The surface covered by the starting nanobody, on a carrier domain-containing protein from Paenibacillus, consists mostly of strands and mixes hydrophobic side chains with acidic ones. All structures and binding effects described here are computed; none is measured.

Target sequence: MMDSKIFEIIKDVVNSYLLELDQVVVIESEVIYGNNKIEYALSSDEYMASISILQNLTYDFFVLDIESETAIVSKTEQFKEIDELFCDLKVDIASFANFKK

Starting nanobody: QVQLQESGGGLVQTGGSLRLSCKASGRTFGVFKMAWSRQAPGKQREFVASILLVSGKTYYSGSVKGRFTVSRDNAKETVYLQMNDLKPEDSAVYYCAAPTLRAFSGSSEEGYYWGRGTQVTVSS

Numbering is sequential along each chain, with no antibody scheme. Mutations are always in the binder, and the residues it contacts are always the target's. The starting design is the first running best.

In this model, phenylalanine 32 to methionine (CDR1) with tyrosine 59 to phenylalanine (CDR2) appears to leave the binder worse at binding, and both are dropped. Phe32 rests on the target's Glu28, Ala41 and Met48, while Tyr59 hydrogen-bonds to the Asp45 backbone. The variant gives up a ring and that hydroxyl, and cannot be placed reliably.

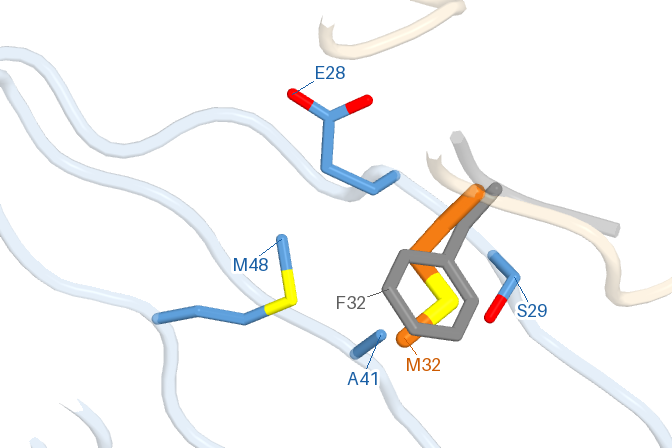
Phenylalanine 32 to methionine near target Glu28, Ala41 and Met48, with the old side chain gray, the new one orange and target residues blue. Dashes in these pictures mark polar contacts in a single prediction; the text goes by what most predictions agree on, which may be fewer bonds.

With lysine 33 to arginine (CDR1) and serine 108 to proline (CDR3), predicted affinity increases, and this variant becomes the running best. Arginine keeps lysine's salt bridge to the target's Glu69, and neither residue at 108 makes lasting contact. The binder's Lys57 moves its hydrogen bond from the backbone of Asp45 to that of Ser44. These contacts do not clearly explain the gain.

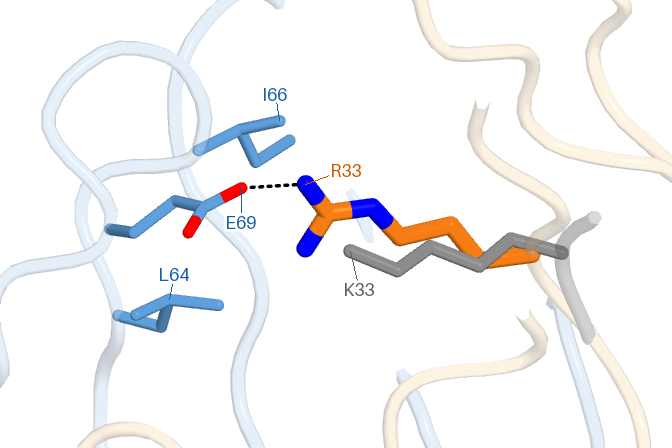
Lysine 33 to arginine near target Leu64, Ile66 and Glu69.

The expected effect on affinity of leucine 101 to proline with phenylalanine 104 to leucine, both in CDR3, is strongly detrimental. The original residues lie against the target's Ala41 and Leu64, respectively. Proline constrains the loop and leucine offers less surface than a ring, either of which could explain why no dependable pose emerges.

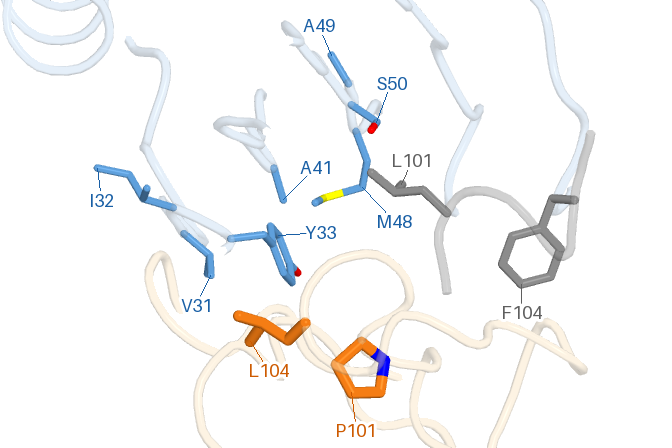
Leucine 101 to proline and phenylalanine 104 to leucine, overlaid on the earlier pose near target Ala41, Met48 and Ser50.

For leucine 101 to asparagine with phenylalanine 104 to asparagine, affinity is estimated to be lower than that of the running best. Polar amides are probably poor partners for the target's nonpolar Ala41 and Leu64, though the modelled complex is too uncertain to show this.

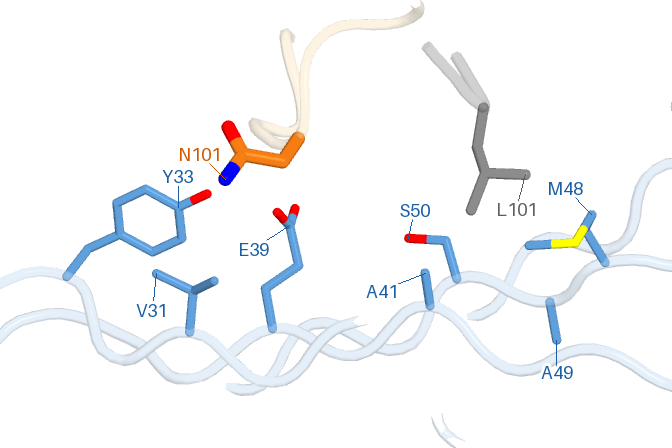
Leucine 101 to asparagine, overlaid on the earlier pose near target Glu39, Ala41 and Met48.

The variant with phenylalanine 29 to tyrosine (CDR1) and valine 54 to tryptophan (CDR2) is predicted to bind much less tightly. Phe29 touches the target's Val31, and Val54 sits against Val26 and Glu28, with a backbone hydrogen bond to the latter. Tryptophan may be too bulky for so close an approach, but the variant's placement is unresolved.

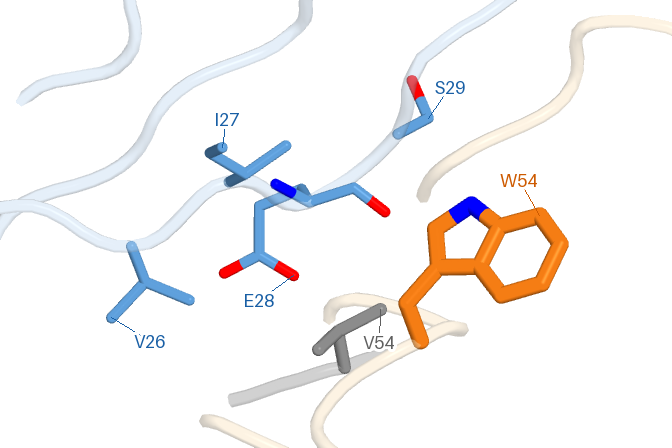
Valine 54 to tryptophan near target Val26, Ile27 and Glu28.

In the model, lysine 57 to asparagine (CDR2) with arginine 102 to leucine (CDR3) leaves the binder far worse at binding. Lys57 forms a salt bridge with the target's Asp45, which neutral asparagine cannot replace, while Arg102 only grazes Asp60 and Phe62. No credible pose results, perhaps because two positive charges are removed opposite an acidic surface.

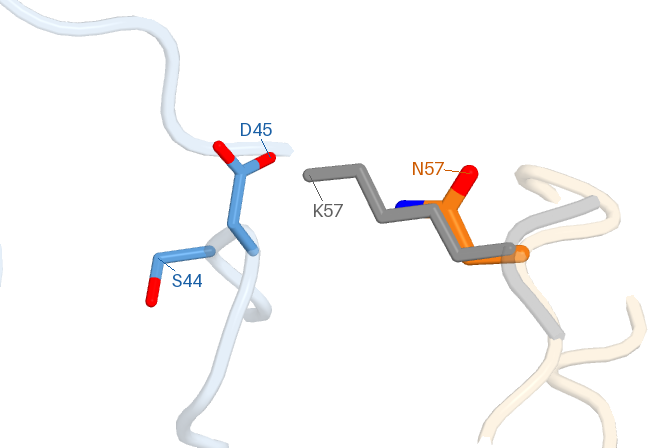
Lysine 57 to asparagine near target Ser44 and Asp45.

With arginine 102 to serine and phenylalanine 104 to leucine, computed affinity decreases relative to the running best. The variant's binding mode is unclear. Since Arg102 makes so little contact, losing the ring against the target's Leu64 is a plausible cause, though charge may also matter.

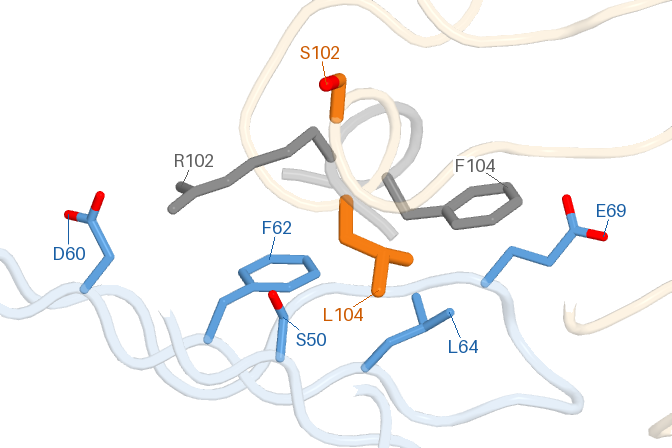
Arginine 102 to serine and phenylalanine 104 to leucine, overlaid on the earlier pose near target Asp60, Phe62 and Leu64.

The predicted effect of glycine 30 to isoleucine (CDR1) with lysine 57 to tyrosine is a large loss of affinity. Gly30 just brushes the target's Ser29 and Val31, where a branched side chain might crowd the loop, and tyrosine has no charge to offer Asp45. The model finds no convincing arrangement for the pair.

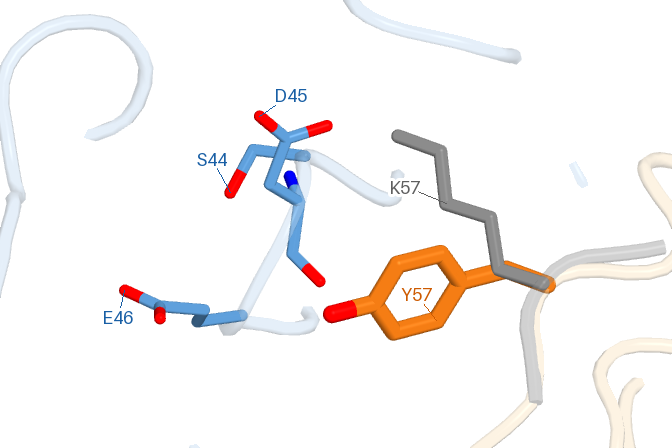
Lysine 57 to tyrosine, overlaid on the earlier pose near target Ser44, Asp45 and Glu46.

For leucine 52 to threonine with valine 54 to alanine, both in CDR2, affinity is estimated to be much higher, making this the running best. Thr52 retains leucine's contacts with the target's Glu28 and Met48 and adds a hydrogen bond to Glu28. Ala54 still touches Glu28 but loses valine's backbone hydrogen bond and its contact with Val26.

Elsewhere, the binder's framework Phe47 comes to rest on Ile66, Glu67 and Glu69, while the salt bridge from its Arg33 disappears. The smaller side chains may let the nanobody settle differently, though neither mutation can be credited alone.

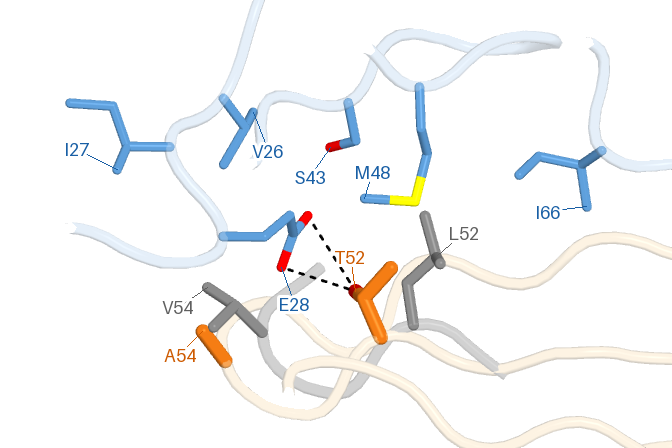
Leucine 52 to threonine and valine 54 to alanine near target Val26, Glu28 and Met48.

The variant with serine 55 to threonine (CDR2) and tyrosine 59 to glycine is expected to bind much less tightly. Ser55 hydrogen-bonds to the target's Glu28 through both backbone and side chain. Tyr59 now bonds to the Ser44 backbone and covers Asp45, Glu46 and Ile66. Removing that whole side chain seems the likelier reason that the complex becomes ill-defined.

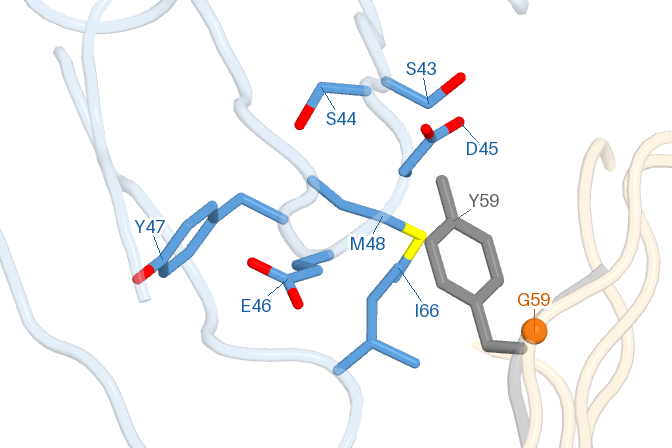
Tyrosine 59 to glycine near target Ser44, Asp45, Glu46 and Ile66.

In this model, threonine 52 to histidine with phenylalanine 104 to methionine appears to leave the binder much worse at binding. The nanobody shifts, and His52 keeps a hydrogen bond to the target's Glu28 but loses Met48. Phe104 spans Met48, Ala49, Ser50, Phe62 and Leu64, whereas methionine only skims Asp60, suggesting that a flexible chain holds this patch less well than a ring.

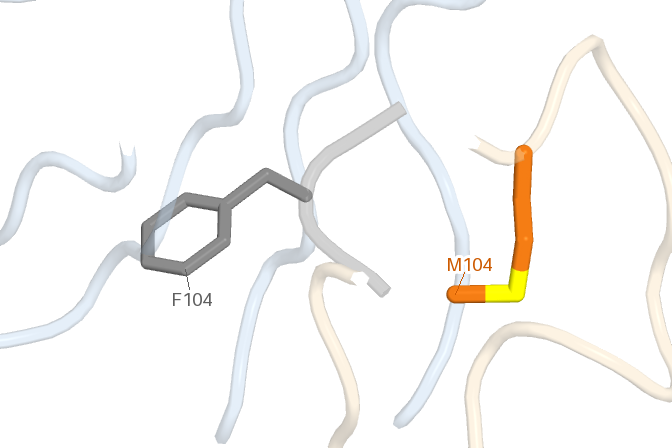
Phenylalanine 104 to methionine, with the old binder overlaid on the new pose and no target residue close enough to draw.

With threonine 52 to asparagine and phenylalanine 104 to leucine, predicted affinity falls sharply. Asparagine could still hydrogen-bond to the target's Glu28 but may suit Met48 less well, and leucine probably cannot cover the ring's broad patch. The pose is too doubtful to confirm either idea.

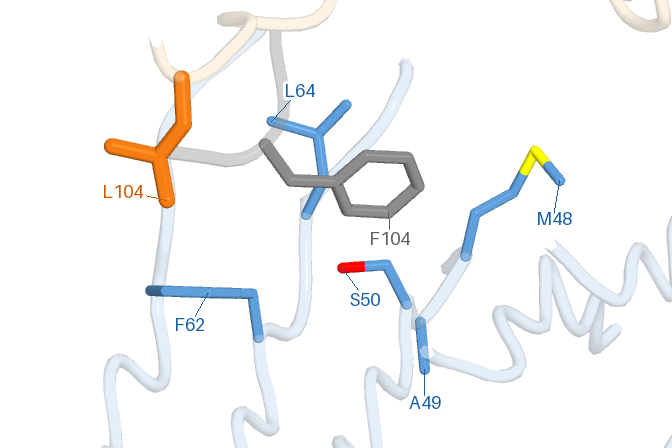
Phenylalanine 104 to leucine, overlaid on the earlier pose near target Met48, Phe62 and Leu64.

The expected effect on affinity of lysine 57 to arginine with leucine 101 to phenylalanine is beneficial, and both join the running best. Lys57 at this stage merely rests on the target's Ser43 and Ser44. Arginine, with more hydrogen-bond donors, adds a salt bridge to Asp45 and bonds to the Ser43 side chain and the Val24 and Ser43 backbones. Phe101 keeps leucine's contacts with Glu39 and Ala41 and extends to Tyr40 and Ser50. Either mutation, or both, could supply the gain.

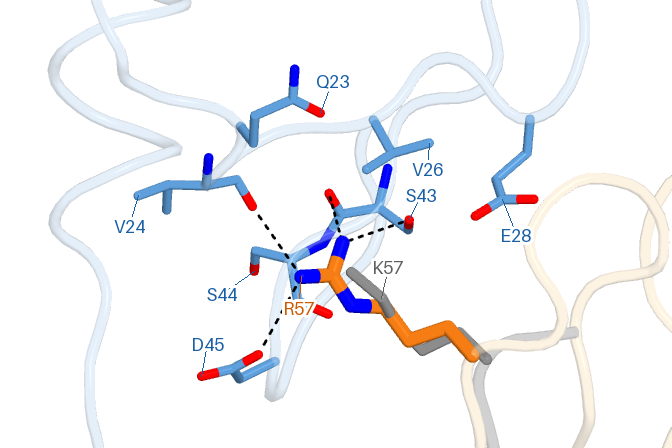
Lysine 57 to arginine near target Val24, Ser43, Ser44 and Asp45.

For phenylalanine 104 to tyrosine with tyrosine 112 to phenylalanine (CDR3), estimated affinity is far below that of the running best. The binder moves, and Tyr104 leaves the patch around the target's Met48, Phe62 and Leu64, making only faint contact with Lys37. Phe112 touches Glu69 but loses tyrosine's hydrogen bond to it. The added hydroxyl may fit the patch badly, and the removed one may be needed.

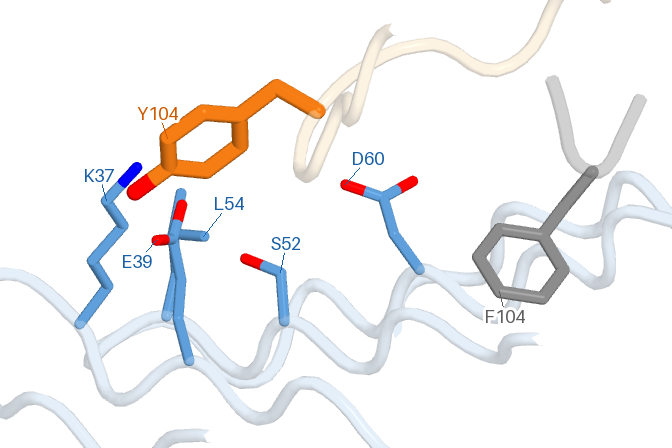
Phenylalanine 104 to tyrosine, with the old binder overlaid on the new pose near target Lys37, Glu39 and Asp60.

The variant with arginine 57 to threonine and phenylalanine 104 to asparagine is predicted to bind far less tightly. Threonine lacks the reach and charge for arginine's network around the target's Ser43 and Asp45, and asparagine puts a small polar group in place of the ring. No trustworthy complex is obtained.

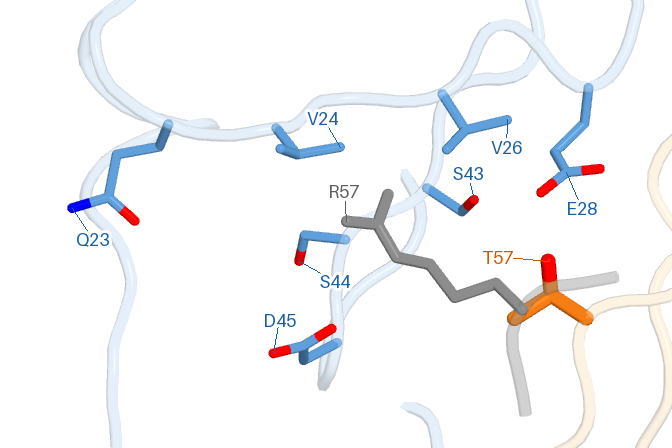
Arginine 57 to threonine near target Val24, Ser43 and Asp45.

In the model, serine 50 to valine (CDR2) with phenylalanine 104 to serine leaves the binder much worse at binding. The binder's Ser50 hardly reaches the target's Ile66, so the loss of the ring's extensive packing is the more likely cause, although the variant's position remains uncertain.

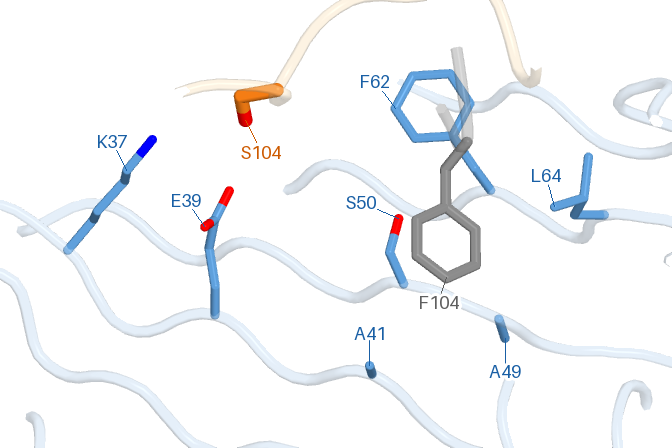
Phenylalanine 104 to serine, overlaid on the earlier pose near target Ala41, Phe62 and Leu64.

The best design overall carries Arg33, Thr52, Ala54, Arg57, Phe101 and Pro108. It is predicted to bind far better than the starting nanobody, with a confidently modelled interface.

Final sequence: QVQLQESGGGLVQTGGSLRLSCKASGRTFGVFRMAWSRQAPGKQREFVASITLASGRTYYSGSVKGRFTVSRDNAKETVYLQMNDLKPEDSAVYYCAAPTFRAFSGSPEEGYYWGRGTQVTVSS

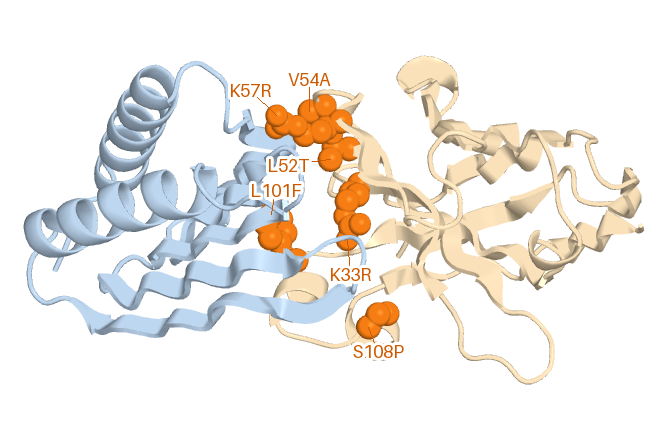
The final complex, with the target pale blue, the binder pale orange and side chains that differ from the start shown as orange spheres.

Against this target, the predictions favor phenylalanines at binder positions 101 and 104, covering the strand surface around the target's Ala41, Met48, Phe62 and Leu64. They favor small CDR2 residues at the target's Glu28, with Thr52 and Ser55 supplying hydrogen bonds and Ala54 packing beside them. The target's Ser43 to Asp45 stretch suits a long, positive Arg57 and the ring and hydroxyl of Tyr59. Its Glu69 is met by the binder's Tyr112 and framework Arg45, with Phe47 packed alongside.

The predictions disfavor bulk at binder positions 52 and 54, neutral residues at 57, proline or asparagine at 101, and loss of Tyr59. Every variant replacing Phe104 also fares worse, even with tyrosine. Because all mutations come in pairs, these preferences for individual positions remain inferences.